# Mutating a minibinder against a Synechococcus YlxR domain-containing protein

The target is a YlxR domain-containing protein from Synechococcus.

Target sequence: MSTTQKPVVRRCVSCTHLKDRTRMLRLVRLAGGRIGLGQGFGRSAYVCRSQRCLQDARQRKRIQKSLRIPNHPAIDAALAAELDNAESDNGKQVQDSPVE

Starting binder sequence: LLHLMRRVRRRLRRESRKLLRKLPSGMSVSATMNQYNNEFNDAHDNIMEEFGVDSPEFDDAAAREAEELRAEAERRIRAAEAARAAQ

Predicted complex (target, then binder):
Amino acid sequence: MSTTQKPVVRRCVSCTHLKDRTRMLRLVRLAGGRIGLGQGFGRSAYVCRSQRCLQDARQRKRIQKSLRIPNHPAIDAALAAELDNAESDNGKQVQDSPVE
Amino acid sequence: LLHLMRRVRRRLRRESRKLLRKLPSGMSVSATMNQYNNEFNDAHDNIMEEFGVDSPEFDDAAAREAEELRAEAERRIRAAEAARAAQ
């Protein structure tokens, strides 16, 4: 019998901090070897949407290690797209870093 | 490998049933499915780490079973909503 109900948190593959899983980018290795973003079932990896964590994940292949998969172009593409979104929000995060 | 695939499928089915019993009533189908998907993804990730198998075939089998369970859960949640609306 489970004696506790805890909030669902996940560890970011880059900074290793525990965060609410809804605040992070989720990459999923789907059946058939495709990569999913935010949806789907399969082995999953989570990374903060900050520029620091996304750059670290790309440089260190954090997602590939976590998903136990060789280099995959969809992973690099997803990280690049999220980095582009993070750069668009740069002034917003630098300002007051409001809850997103 | 085949015996591990059968065990993981059993574990995934058990976790899906637990989640379906614990989901709150009174939410929309979309909100209910969102909560199920988030929690079942968590259960799936925990189970994969517990088994510790480093095999693409094992990963694929578990992912296919999880997707089948998600689809079944969605059908059950929609049926429950339809039954409530018919009252």

Every structure and effect described here comes from a structure prediction model, and none has been measured.

## Binder side chains facing target Phe41

Round 1 mutates binder Ala66 to Lys in helix 3, and the variant is predicted to bind more weakly. Ala66 rests against target Phe41, whereas with lysine the model cannot place the binder reliably. A long, charged side chain probably fits poorly where a methyl group meets the ring. The starting design remains the parent sequence, the one each new variant is built on and compared with.

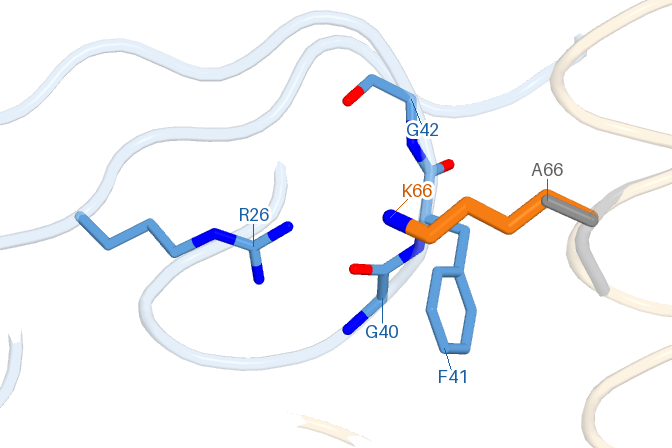
Ala66 to Lys, overlaid on the parent pose, with the old side chain in gray, the new one in orange and target Arg26, Gly40, Phe41 and Gly42 in blue. Here and below, any dashes link polar atoms that lie close in one sampled model; the text goes by what most predictions agree on, which may be fewer bonds.

Round 2 tries Ala66 to Met, and the modelled interaction gets weaker. Alanine's contact with target Phe41 again gives way to an uncertain docking, so Ala66 stays. Methionine is uncharged, which suggests that size is part of the problem.

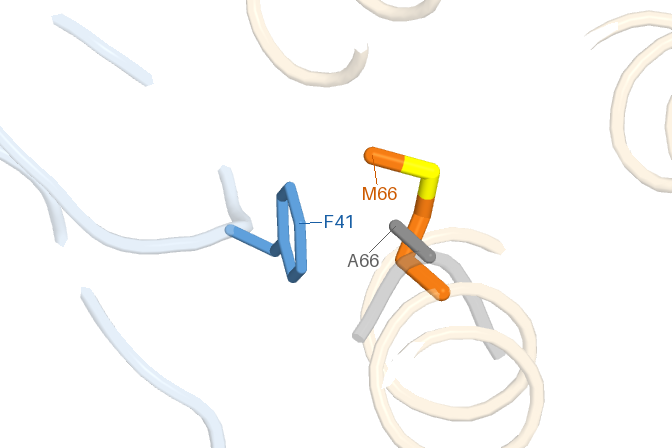
Ala66 to Met beside target Phe41.

In round 3, binder Phe40 to Met in helix 2 is expected to enhance affinity. Both side chains lie against target Phe41, and further along the helix binder Asp45 gains a salt bridge to target Arg10. Flexible methionine may let the helix settle more comfortably than a rigid ring does. Met40 joins the parent sequence.

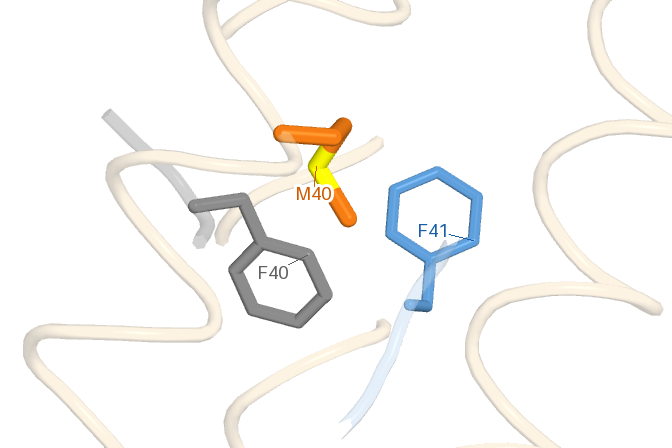
Binder Phe40 to Met next to target Phe41.

Round 4 makes Ala66 to Leu, which scores far below the new parent sequence. Alanine touches target Phe41, but the leucine variant has no dependable bound arrangement to inspect. Crowding is a reasonable inference, since leucine keeps the hydrophobic character while adding branched bulk.

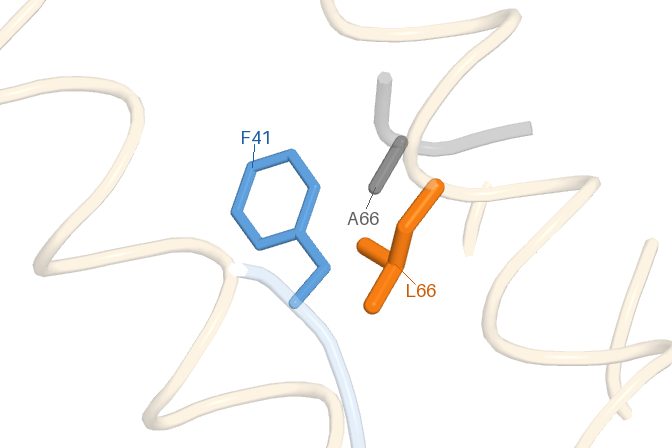
Ala66 to Leu, shown with target Phe41.

## Helix 2 and the target's arginines

Round 5 changes binder Asp45 to Ser and is predicted to weaken binding greatly. This helix 2 aspartate forms salt bridges with target Arg10 and Arg26, hydrogen bonds to target Ser44 and Tyr46, and leans on that tyrosine. With serine, the model settles on no trustworthy complex. A short, neutral hydroxyl presumably cannot replace a carboxylate between two positive charges, and Asp45 is retained.

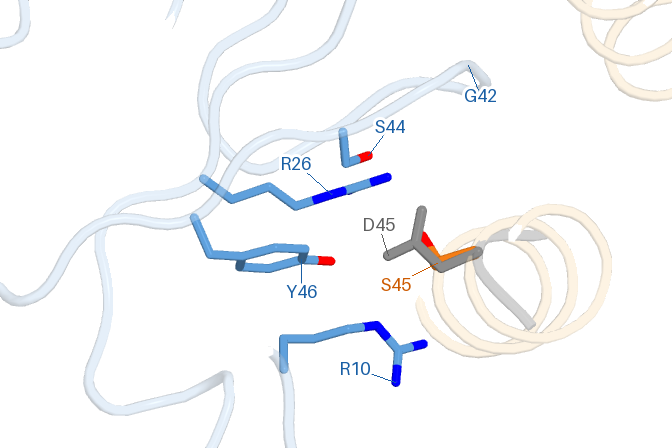
Asp45 to Ser among target Arg10, Arg26, Ser44 and Tyr46.

With binder Tyr36 to Phe in round 6, the modelled interaction weakens. Neither residue makes a consistent target contact from this helix 2 position. Elsewhere, binder Asn34 gains a hydrogen bond to target Gln39, while binder Asp60 loses its contact with target Ala31 and its hydrogen bond to the target Gly32 backbone. Removing the hydroxyl may act indirectly by shifting how the binder sits. Tyr36 stays.

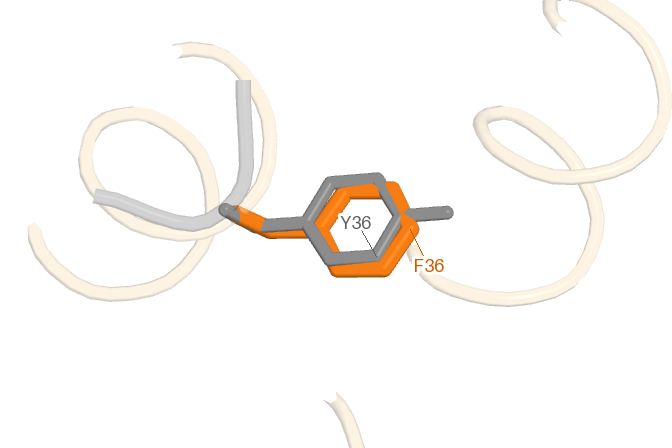
Tyr36 to Phe, with no target residue near enough to draw.

Round 7, binder Asp42 to Tyr in helix 2, is expected to reduce affinity sharply. The aspartate touches target Val8 and Arg21, forms a salt bridge with the latter, and has a backbone hydrogen bond with target Arg10. Tyrosine keeps that hydrogen bond and lies against Arg10, but gives up the other contacts. The lost charge pair is a likely cause, and a new hydrogen bond from binder Asn41 to target Arg26 does not compensate. The mutation is dropped.

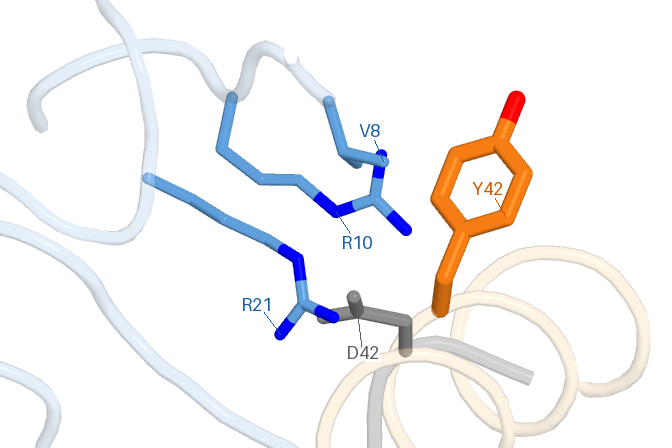
Asp42 to Tyr with target Val8, Arg10 and Arg21.

Round 8 combines Asp45 to Ser with Asp59 to Ser, and this binder is predicted to bind much more weakly. Besides the Asp45 network, it sacrifices the salt bridge from Asp59 in helix 3 to target Arg43, and no reliable docking emerges. Ser45 alone is already very costly, so the separate worth of Asp59 cannot be read from this pair. Neither mutation is kept.

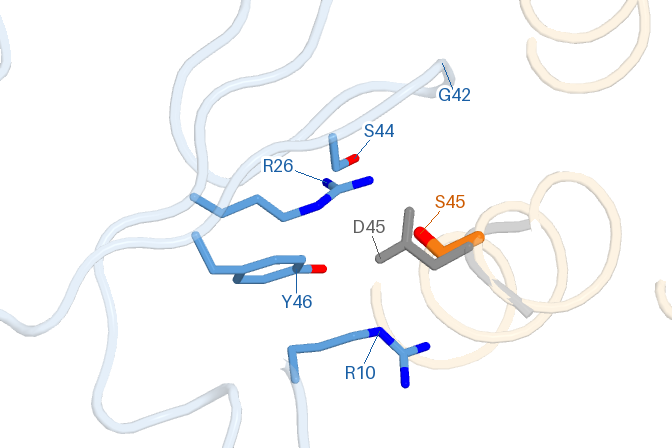
Asp45 to Ser, overlaid on the parent pose, with target Arg10, Arg26, Ser44 and Tyr46.

## Along the target loop from Gly38 to Arg43

Round 9 pairs binder His44 to Leu in helix 2 with Asp60 to Ser in helix 3, leaving predicted affinity essentially unchanged. Leucine preserves histidine's packing against target Phe41 and Gly42 but cannot hydrogen bond to the Gly42 backbone. Ser60 only grazes target Ala31 and Gly32, which the aspartate engages, and binder Asn41 picks up a hydrogen bond to target Arg26. Either the lost contacts matter little or the changes offset each other. The parent sequence stands.

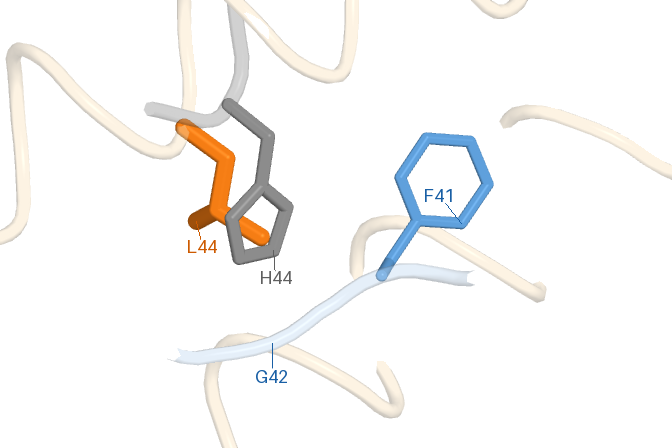
Binder His44 to Leu beside target Phe41 and Gly42.

In round 10, binder Asn41 to Met gives a variant predicted to bind more tightly. Both residues reach from helix 2 to target Arg26 and Phe41, and binder Asp60 actually loses its contact with target Ala31. With no new partner to explain the gain, the likely reason is that a nonpolar side chain better suits the aromatic ring and the arginine's hydrocarbon stem. Met41 is carried forward.

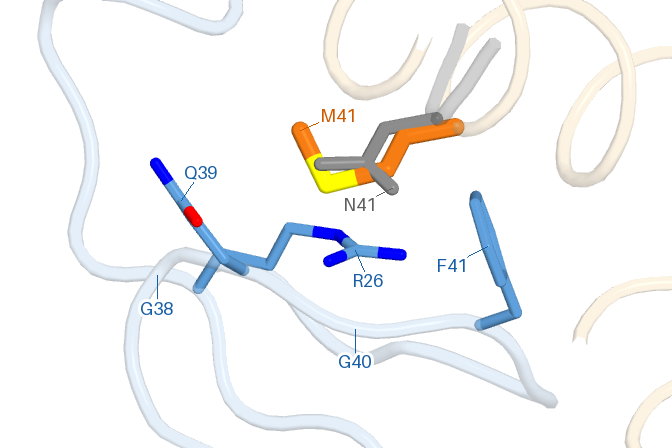
Binder Asn41 to Met with target Arg26 and the loop from Gly38 to Phe41.

Round 11 takes binder Met48 to Trp in helix 2, and the modelled interaction becomes far weaker. Methionine lies along target Arg43, and tryptophan touches both that residue and target Gly42. The contacts alone do not explain the drop, although a bulky indole may be hard to accommodate against this loop. Met48 remains.

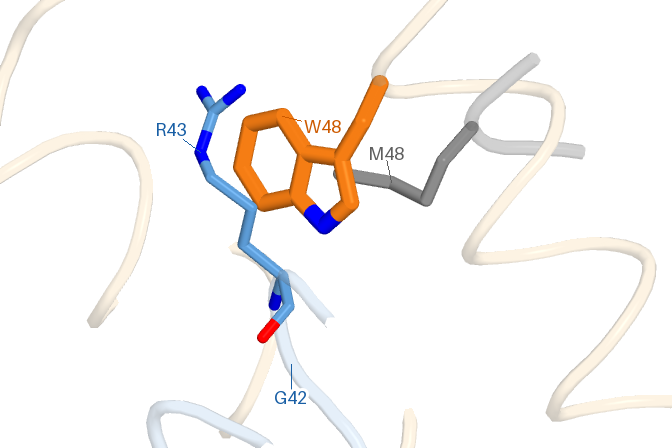
Met48 to Trp near target Gly42 and Arg43.

Binder Asn34 to Gln, in round 12, scores about level with the parent sequence. Neither amide holds a lasting contact with the target from this part of helix 2, so the extra reach appears to offer nothing. It is not adopted.

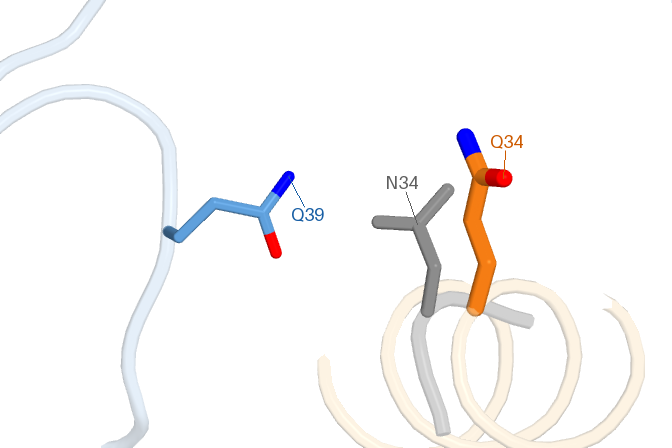
Asn34 to Gln, shown with target Gln39.

Round 13 tests Asn34 to Leu, with no appreciable change in expected affinity. Leucine also finds no regular partner. Binder Met41 gains contact with target Arg21, and binder Ala63 moves from target Ala31 to Phe41. Meanwhile binder Asp45 loses its salt bridge to target Arg10, and binder Asp60 its hydrogen bond to target Gly32. These shifts seem to balance out, and Asn34 stays.

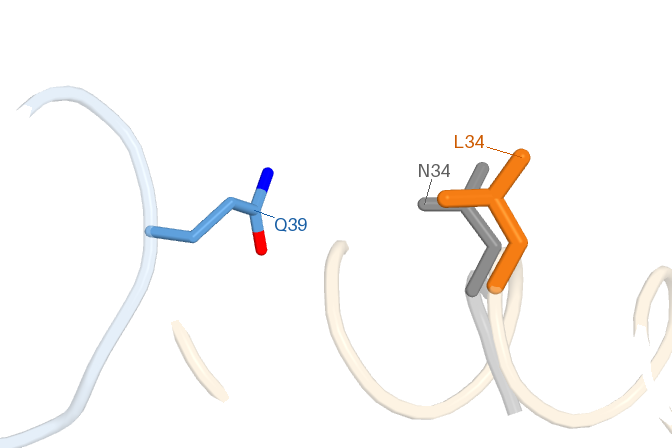
Asn34 to Leu, shown with target Gln39.

## The binder's acidic contacts and the surroundings of target Phe41

Round 14 introduces Asp45 to Glu and Asp60 to Glu, which together are predicted to strengthen binding. Binder Glu45 retains the salt bridges to target Arg10 and Arg26 and the hydrogen bonds to target Ser44 and Tyr46, while its packing moves from Arg10 to Ser44 and Tyr46. Binder Glu60 keeps the hydrogen bond to the target Gly32 backbone and restores contact with target Ala31. An extra methylene may help each acid reach its partners, but neither mutation can be credited alone. Both enter the parent sequence.

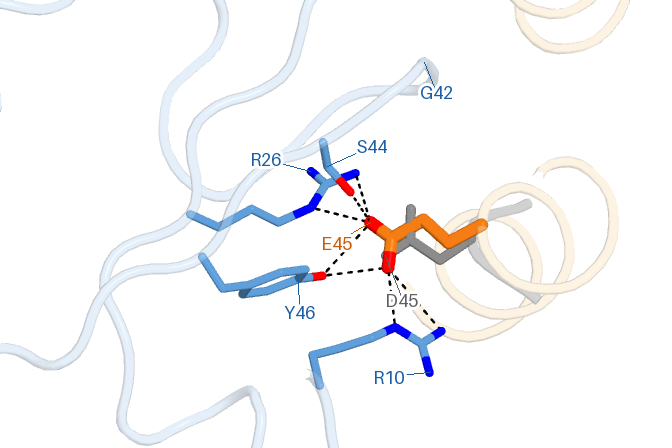
Asp45 to Glu among target Arg10, Arg26, Ser44 and Tyr46.

Round 15 applies Ala66 to Leu in this background, where it is expected to reduce affinity substantially. Leucine touches target Phe41 as alanine does, but binder His44 loses contact with that ring and binder Glu45 no longer sits against target Ser44. The larger side chain may be wedging the two surfaces apart, which would fit the other substitutions here. Ala66 is kept.

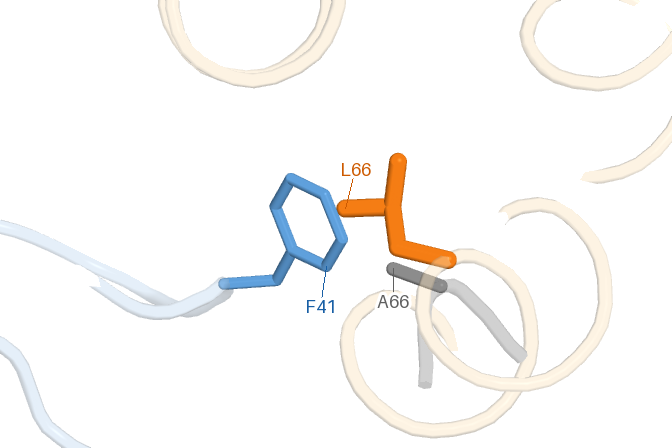
Ala66 to Leu alongside target Phe41.

In round 16, binder Glu67 to Phe in helix 3 leaves the modelled interaction about as strong as before. Both side chains merely brush target Phe41, so the added ring apparently has little to pack against. The parent sequence keeps Glu67.

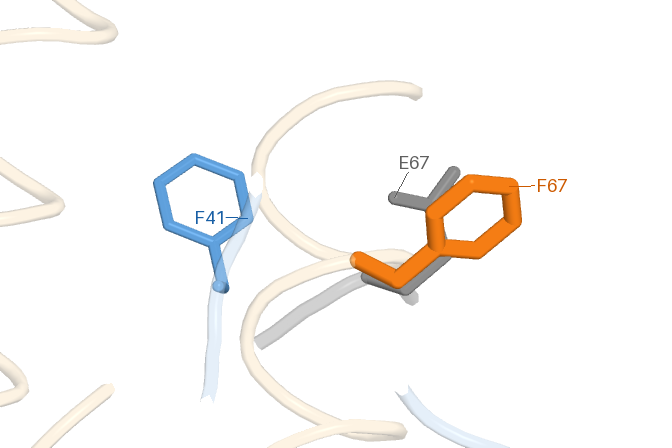
Glu67 to Phe near target Phe41.

Round 17 changes binder Met41 to Ile, and the variant is predicted to bind about equally well. Isoleucine contacts target Arg26 and Phe41 just as methionine does. Binder Asn38 gains a backbone hydrogen bond with target Arg21, while binder Glu45 loses its packing against target Ser44. The site seems to accept either hydrophobic shape, and Met41 stays.

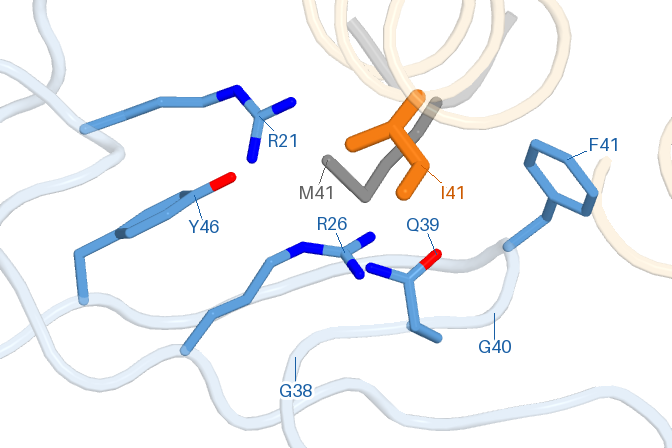
Binder Met41 to Ile with target Arg21, Arg26, Tyr46 and the loop from Gly38 to Phe41.

## The interface as a whole

The best design is the one from round 14, carrying Phe40 to Met, Asn41 to Met, Asp45 to Glu and Asp60 to Glu. It scores far above the start, and its interface is predicted with confidence.

Final binder sequence: LLHLMRRVRRRLRRESRKLLRKLPSGMSVSATMNQYNNEMMDAHENIMEEFGVDSPEFDEAAAREAEELRAEAERRIRAAEAARAAQ

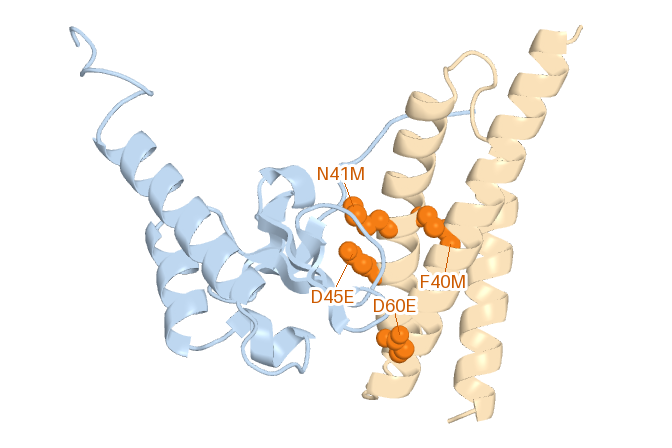
The final complex, with the target in pale blue, the binder in pale orange and side chains that differ from the start as orange spheres.

The predictions favor acidic side chains opposite the target's arginines. Binder position 45 is central, with a carboxylate that links target Arg10, Arg26, Ser44 and Tyr46, and glutamates at 45 and 60 are preferred as a pair. Binder Asp42 meets target Arg21. Binder Asp54 and Asp59 add salt bridges to target Arg68 and Arg43, respectively, although neither is tested alone.

Around target Phe41, the predictions favor nonpolar side chains of suitable size: methionine at binder position 40, methionine or isoleucine at 41, and a small alanine at 66. Binder positions 34 and 67 tolerate the substitutions tried. The changes to avoid, as modelled, are replacing the binder's acids at 42 or 45 with neutral residues, enlarging Ala66, putting tryptophan at 48, and removing the hydroxyl of Tyr36, even though that residue has no consistent contact with the target.